The binder covers a patch of the biotin carboxyl carrier protein of bacterial acetyl-CoA carboxylase where a proline-containing loop lies beside a group of strands. The binder is a nanobody, numbered sequentially along its chain.

Target sequence: MSTMNAQLPGVFYRRPTPDHAPFVEVGGKVEPGQTIALIEVMKTYNEVKADRSGTVSRILLDDGDEVEAGQGIVEVDEV

Starting nanobody: QVQLVESGGGLVQPGRSLRLSCAASGYTVSQITMAWYRQAPGKQRELVASILPSGTTYYADSVKGRFTISRDNGKNTVYLQMNSLKPEDTAVYYCNVPWDDYWGQGTQVTVSS

In silico complex, binder last:
């Protein structure tokens, strides 16, 4: 199990729009380069990309939560 | 000041195509997520398509394979190409900057014989 961290501070979103399914969900698989979240800084949306493969075990933040650089956002069970 | 202006709607026959445009000001379209929603009479507004800053796109199941969202960063404009239109696509179409709750005025699309 490992944790992927935010690289930027800002406002966290786990989905592209309020009406879309999340980028990833618990039990879903992720691959390097896959978008897992957005972090808004001012009027810029920054995509957070997975850097490893695995199965998502936890999503640590929700839409609209503030996040700090280095803060964990997604836990992954690597295989 | 943020402003979103939709255009390109109209009356078309089933099976035809239309291209909608959303001109944006106050944002740089390549730096934000943009979305198209639609609302038919008596129905809730529904997500149609979205495009991320990277260019990654998402579509509602009802429009996959028929609609394409794109953008022209030089014109600061987002597009919705609608092919193989069906009567059930009849709606007012809106562009939107998700999470920031900015909406255009909408453009009517009517698909009818």
């Amino acid at each position: 199990m490992s944790t992927m961290n935010a690289q930027l501070p800002g406002v966290f979103y786990r989905r592209p729009t309020p009406d879309h399914a999340p980028f990833v969900e618990v039990g879903g698989k992720v691959e390097p380069g896959q978008t897992i979240a957005l972090i808004e800084v001012m009027k810029t949306y920054n995509e957070v990309k997975a850097d490893r493969s695995g199965t998502v075990s936890r999503i640590l933040l929700d839409d609209g939560d503030e996040v700090e650089a280095g803060q964990g956002i997604v836990e992954v069970d690597e295989v | 000041q943020v402003q979103l202006v939709e255009s390109g709607g109209g009356l078309v026959q089933p099976g035809r195509s239309l291209r909608l445009s959303c001109a944006a000001s106050g944002y740089t379209v390549s730096q934000i997520t943009m979305a198209w929603y639609r609302q038919a009479p008596g129905k809730q507004r529904e997500l149609v398509a979205s495009i991320l800053p990277s260019g990654t796109t998402y579509y509602a199941d009802s429009v996959k394979g028929r609609f394409t969202i794109s953008r022209d960063n030089g014109k600061n404009t987002v597009y919705l190409q609608m092919n193989s239109l069906k009567p059930e696509d009849t709606a007012v179409y809106y562009c939107n900057v998700p999470w920031d709750d900015y909406w255009g005025q909408g453009t009517q699309v009517t698909v009818s014989s």

All structures and binding effects here are computed, not measured. At the start, the binder's CDR1 loop lies along the target's Lys43 and Tyr45, CDR2 reaches from Pro16 to Glu47, and CDR3 sits between the stretch from Tyr13 to Pro18 and Tyr45. Framework residues meet target Asp19 and His20. Each variant is built on, and compared with, the best design so far, called the incumbent.

## Position 53

Pro53 in the binder's CDR2 rests against target Tyr45. What is the binding outcome of Pro53 to Tyr? A predicted reduction. The variant has no reliable docked arrangement. Proline is compact and restrains the backbone, so tyrosine may both loosen the loop and crowd the target.

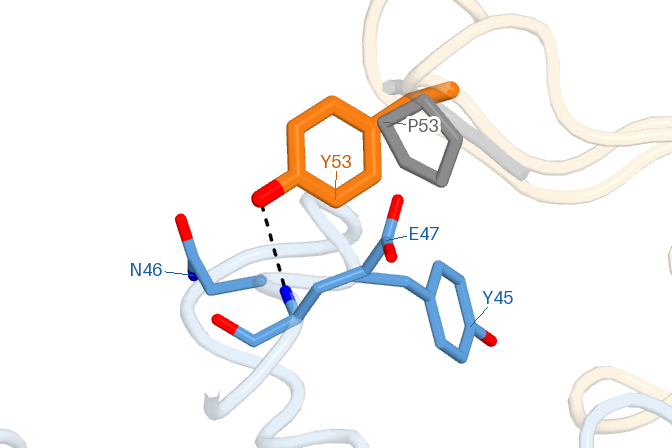
Pro53 to Tyr near target Tyr45, Asn46 and Glu47, with the old side chain gray, the new one orange and target residues blue. Throughout, dashed lines are the polar contacts of just the one model drawn; a bond that most other predictions lack is treated as absent in the text.

## Position 35

The binder's Ala35, in CDR1, only grazes target Thr17. Is Ala35 to Glu harmful or helpful? Harmful, by the prediction. The model cannot place this variant with confidence, perhaps because a longer, charged side chain is partly buried with no positive partner.

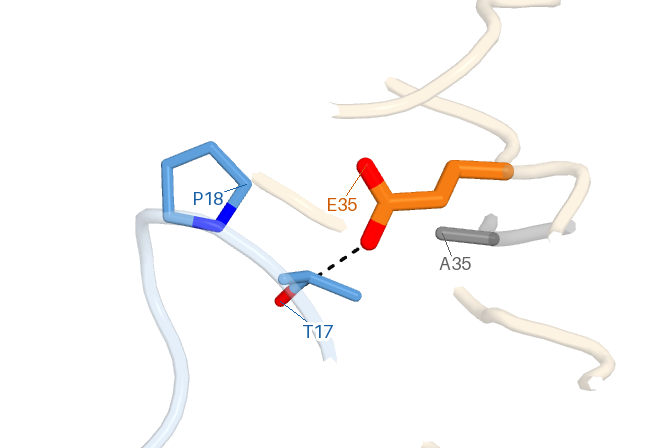
Ala35 to Glu near target Thr17 and Pro18.

## Position 50

Ser50 in CDR2 lightly brushes target Pro16 and Thr17. What does Ser50 to His do to binding? It enhances predicted binding, and this variant becomes the incumbent. His50 packs against Pro16, Thr17 and His20 of the target. Its ring probably fills space that serine leaves empty, outweighing the contacts that binder Ile32 loses with Tyr45 and that binder Leu52 and Tyr58 lose with Pro16.

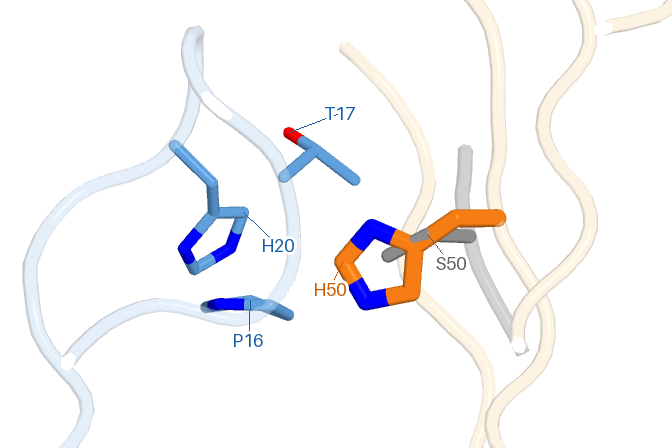
Ser50 to His beside target Pro16, Thr17 and His20.

## Position 52

Leu52 in CDR2 leans on target Glu47. What follows from Leu52 to His? A large drop in predicted binding, with no dependable pose. Target Phe23 and Leu38 lie nearby, and this greasy neighborhood may suit a flexible hydrocarbon better than a polar ring.

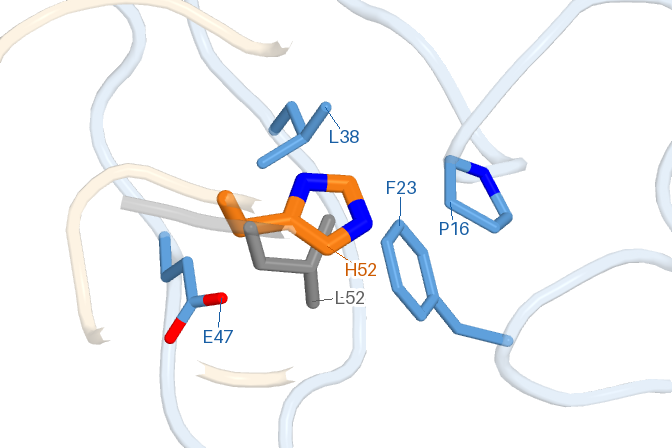
Leu52 to His among target Pro16, Phe23, Leu38 and Glu47.

## Position 98

Pro98 in CDR3 sits against target Thr17, and its backbone hydrogen-bonds to target Tyr45. Does Pro98 to Ile help or harm? It is predicted to harm greatly, and the binder has no clear placement. Isoleucine may be too bulky here, and it gives up the ring that probably helps shape this short loop.

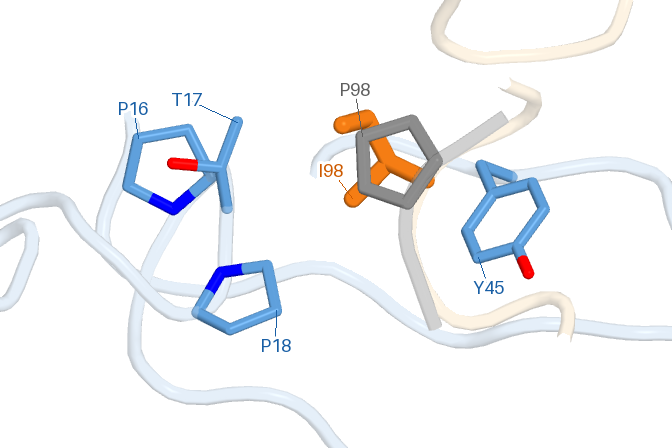
Pro98 to Ile near target Pro16, Thr17, Pro18 and Tyr45.

## Positions 33, 50, 54 and 98

Binder Thr33 touches target Tyr45, His50 and Pro98 lie on the target loop, and Ser54 hydrogen-bonds to target Glu47 through both backbone and side chain. What do Thr33 to Ala, His50 to Phe, Ser54 to Ala and Pro98 to Thr do together? They impair predicted binding.

Ala33 hardly reaches Tyr45, although binder Ile32 regains it, and Ala54 keeps only the backbone bond. Phe50 retains histidine's partners, while Thr98 keeps proline's contacts and adds a hydrogen bond to the target's Pro16 backbone. Thinner packing at position 33 may contribute, but no one swap can be blamed.

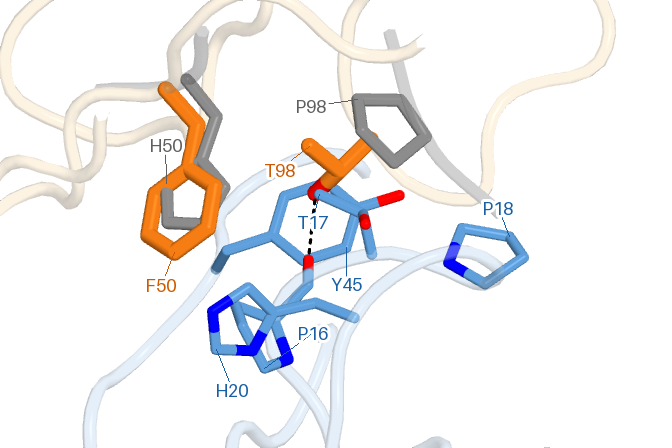
Pro98 to Thr and His50 to Phe with target Pro16, Thr17, Pro18, His20 and Tyr45.

## Positions 27, 32, 33 and 100

Binder Tyr27 rests on target Lys43, and Ile32 skims Lys43 and Tyr45. Thr33 and Asp100 both meet Tyr45, with Asp100 close to the like-charged target Glu40. What is the outcome of Tyr27 to Asp, Ile32 to Lys, Thr33 to Tyr and Asp100 to Arg? A steep predicted reduction, without a trustworthy pose. New charges and a bulky ring may disrupt the fit of CDR1, though the swaps cannot be judged separately.

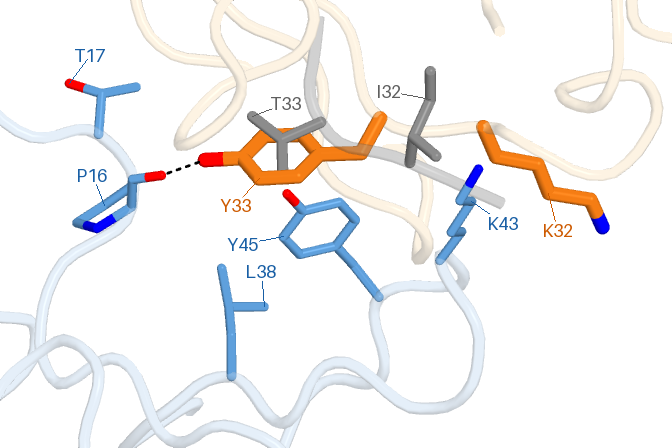
Thr33 to Tyr and Ile32 to Lys near target Pro16, Thr17, Leu38, Lys43 and Tyr45.

## Positions 31, 33, 50 and 100

Binder Gln31 touches target Thr44 and pairs backbones with Tyr45. Thr33 and Asp100 also meet Tyr45, and His50 covers the target loop. Is combining Gln31 to Lys, Thr33 to Ile, His50 to Ser and Asp100 to Lys harmful or helpful? Neither, in the prediction, so the incumbent stays.

Lys31 keeps glutamine's contacts, Ile33 reaches target Pro16, Leu38 and Tyr45, and Lys100 forms a salt bridge with target Glu40. Ser50 only grazes Thr17. Since histidine beats serine there as a single swap, the other changes plausibly make up for its loss.

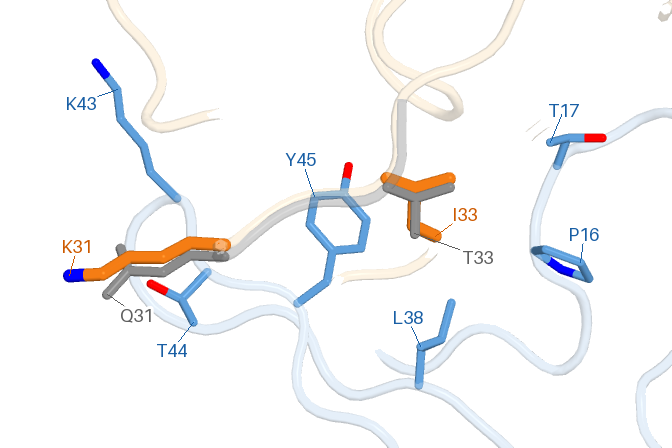
Thr33 to Ile and Gln31 to Lys with target Pro16, Thr17, Leu38, Lys43, Thr44 and Tyr45.

## Position 58

Tyr58 in CDR2 lies against target His20. How does Tyr58 to Asp affect binding? It enhances modelled binding, and the variant takes over as incumbent, carrying His50 and Asp58. Asp58 hydrogen-bonds to His20. A carboxylate is a good acceptor for a histidine ring's NH, and that bond seems to be worth more than the aromatic packing it replaces.

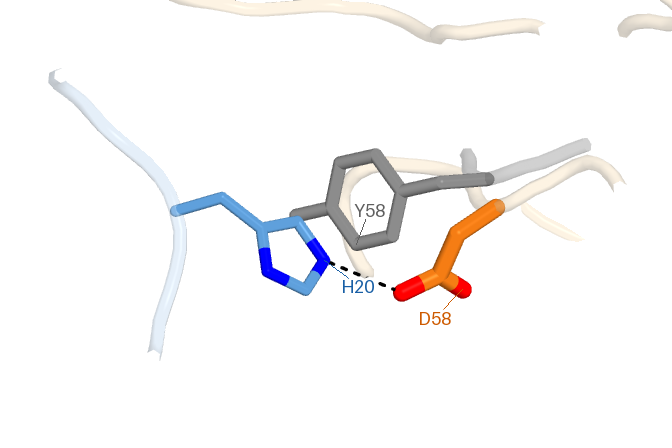
Tyr58 to Asp beside target His20.

## Position 27

Tyr27 in CDR1 packs against target Lys43. What comes of Tyr27 to Pro? A large predicted reduction. Pro27 makes no lasting contact with the target. Elsewhere, binder Ile32 and Asp100 gain contacts with Tyr45, and Trp99 bonds to the target's Arg15 backbone, so the contacts explain the drop poorly. Proline may strain the CDR1 backbone.

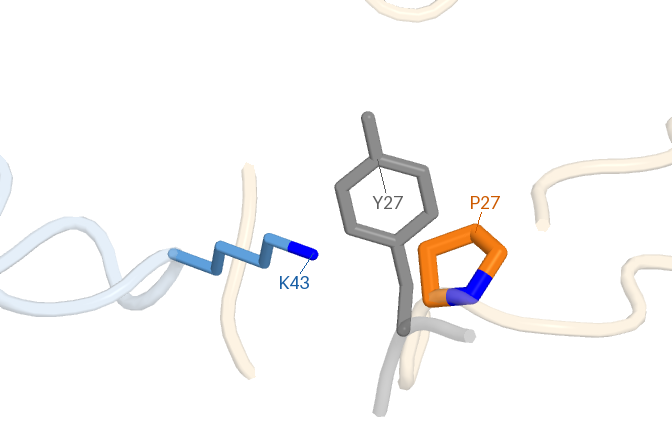
Tyr27 to Pro beside target Lys43.

## Positions 33, 50, 54 and 98 again

Binder Thr33 meets target Tyr45, His50 and Pro98 rest on the target loop, and Ser54 bonds to target Glu47. Do Thr33 to Leu, His50 to Met, Ser54 to Trp and Pro98 to Phe help or harm? They are predicted to harm severely, leaving no convincing complex. Their combined bulk may overfill the interface, though no individual cause is isolated.

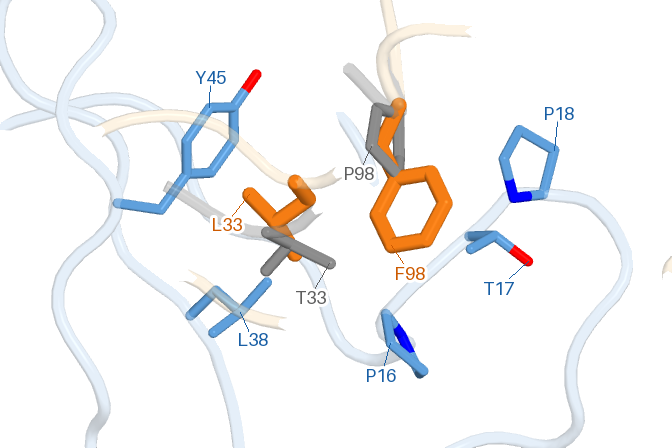
Pro98 to Phe and Thr33 to Leu near target Pro16, Thr17, Pro18, Leu38 and Tyr45.

## Position 98 again

Binder Pro98 still contacts target Thr17 and, through its backbone, Tyr45. What does Pro98 to Leu do? It sharply impairs predicted binding, and the docking is uncertain. Leucine branches differently from isoleucine yet fares similarly, which suggests that this site needs compactness or proline's backbone shape more than extra hydrophobic surface.

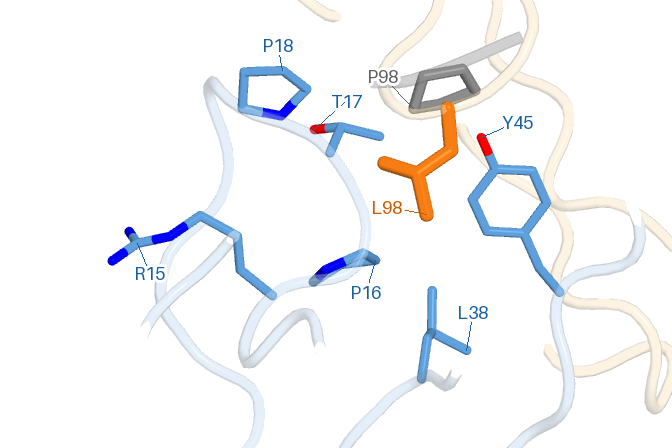
Pro98 to Leu near target Arg15, Pro16, Thr17, Pro18, Leu38 and Tyr45.

## Position 99

Trp99 in CDR3 nestles against target Tyr13, Arg15, Thr17, Pro18, Tyr45 and Asp63, and hydrogen-bonds to the Pro16 backbone. What is the binding outcome of Trp99 to Ser? A large predicted reduction, with no settled pose. Tryptophan offers a broad, flat surface and a hydrogen-bond donor together, and serine is probably far too small to replace this anchor.

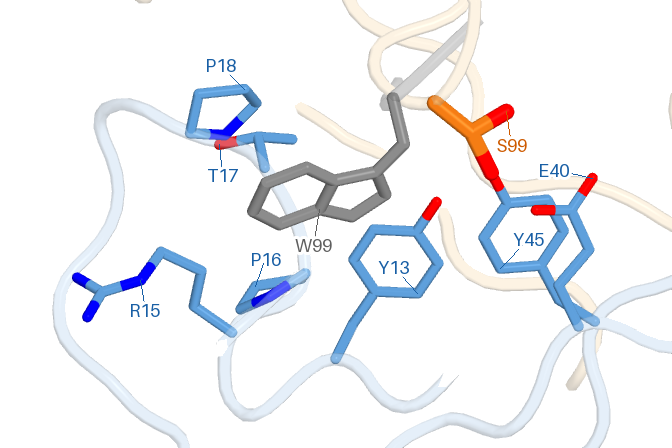
Trp99 to Ser among target Tyr13, Arg15, Pro16, Thr17, Pro18, Glu40 and Tyr45.

## Positions 26, 54, 98 and 99

Binder Gly26 brushes target Lys43, Ser54 bonds to target Glu47, and Pro98 and Trp99 fit against the target loop and Tyr45. Is the set Gly26 to Leu, Ser54 to Met, Pro98 to Ser and Trp99 to Glu harmful or helpful? Very harmful, the model predicts, and it finds no secure placement. Losing the tryptophan could be enough, given the serine result, but the other swaps may add to it.

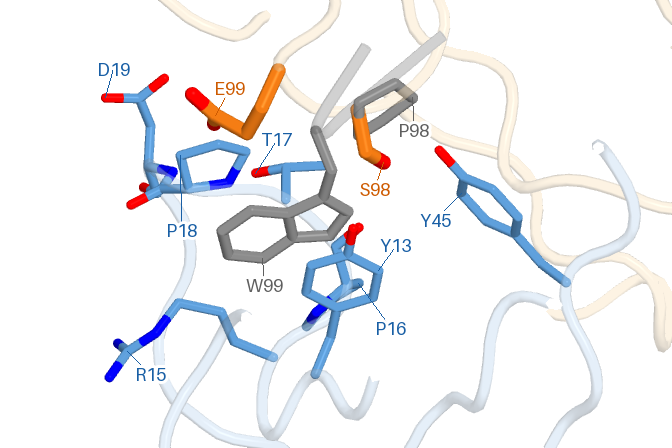
Trp99 to Glu and Pro98 to Ser, laid onto the incumbent's pose, with target Tyr13, Arg15, Pro16, Thr17, Pro18, Asp19 and Tyr45.

## Position 31

Gln31 in CDR1 makes a backbone-to-backbone hydrogen bond with target Tyr45. What does Gln31 to His do to binding? It leaves predicted binding essentially unchanged, and the swap is not kept. His31 preserves the bond and touches target Thr44. A contact made through the main chain probably leaves some freedom in the side chain.

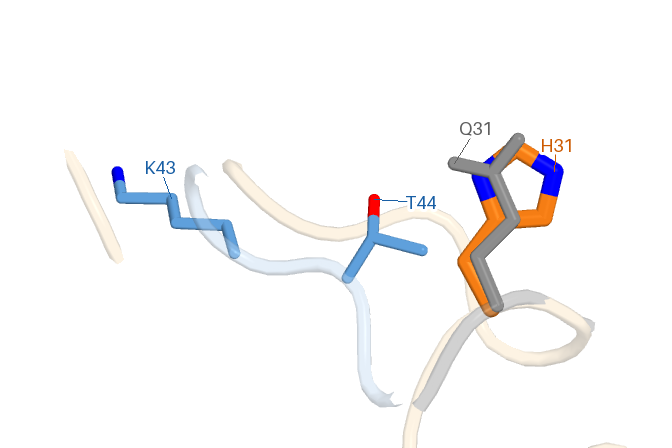
Gln31 to His beside target Lys43 and Thr44.

## Position 100

Asp100 in CDR3 makes only slight contact with target Tyr45 in the incumbent. What follows from Asp100 to Glu? No meaningful predicted shift, so the incumbent stands. Glu100 comes close to the like-charged target Glu40, while binder Gly26 gains a backbone hydrogen bond to target Lys43. A small cost and a small gain may cancel.

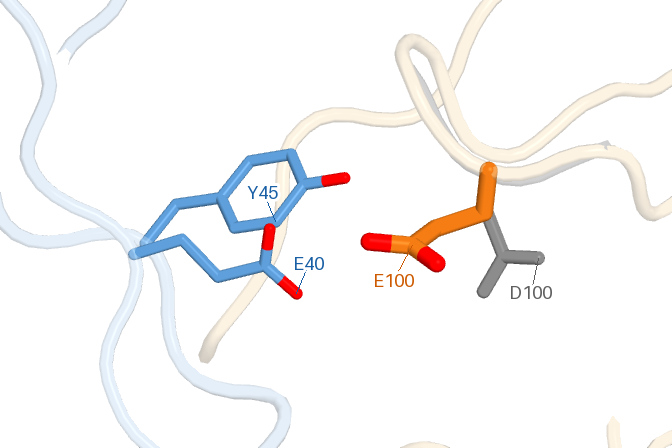
Asp100 to Glu near target Glu40 and Tyr45.

## Positions 27, 33, 54 and 100

Binder Tyr27 lies on target Lys43, Thr33 packs against Tyr45, Ser54 bonds to Glu47, and Asp100 grazes Tyr45. Do Tyr27 to Ile, Thr33 to Ile, Ser54 to Gly and Asp100 to Glu help or harm? They are predicted to help, and this variant becomes the incumbent.

Ile33 spans target Leu38 and Tyr45. Glu100, though still near Glu40, forms a salt bridge with target Lys43 and a hydrogen bond to Tyr45. Gly54 keeps the backbone bond to Glu47, and Ile27 has no persistent target contact. Binder Ile32 now meets Tyr45 and Trp99 bonds to the Arg15 backbone, while Pro98 loses its bond to Tyr45. Better packing and charge pairing may explain the gain, but Glu100 alone makes no predicted difference, so credit goes to the combination.

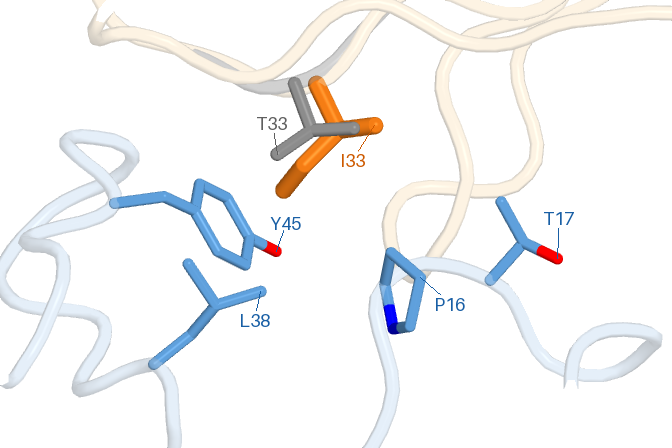
Thr33 to Ile with target Pro16, Thr17, Leu38 and Tyr45.

That variant is the best design overall, with a confidently modelled interface and far better predicted binding than the start. It carries Ile27, Ile33, His50, Gly54, Asp58 and Glu100.

Final nanobody: QVQLVESGGGLVQPGRSLRLSCAASGITVSQIIMAWYRQAPGKQRELVAHILPGGTTDYADSVKGRFTISRDNGKNTVYLQMNSLKPEDTAVYYCNVPWEDYWGQGTQVTVSS

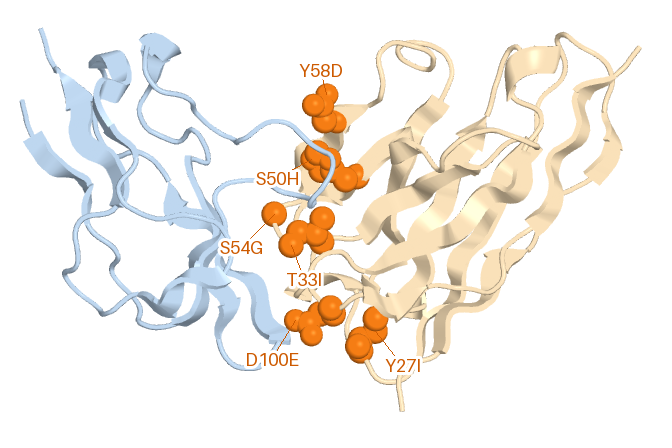
The whole final complex, with the target pale blue, the binder pale orange and side chains that differ from the start as orange spheres.

What does this target want from a binder? The predictions favor a large aromatic anchor, binder Trp99, between the target loop and Tyr45, with compact Pro98 beside it. Along the loop they favor a space-filling histidine at binder position 50 and an aspartate at 58 to bond with target His20, while framework Tyr37 and Leu47 cover Asp19.

On the strands, they favor keeping binder Leu52 and Pro53, along with backbone bonds from position 31 to target Tyr45 and from a small residue at 54 to target Glu47. Isoleucine at 33 and glutamate at 100 are supported only as part of a combination, which also shows that binder position 27 need not touch target Lys43. The swaps to avoid, by these predictions, are shrinking Trp99 or introducing bulky side chains at 53 or 98, glutamate at 35, histidine at 52 or proline at 27.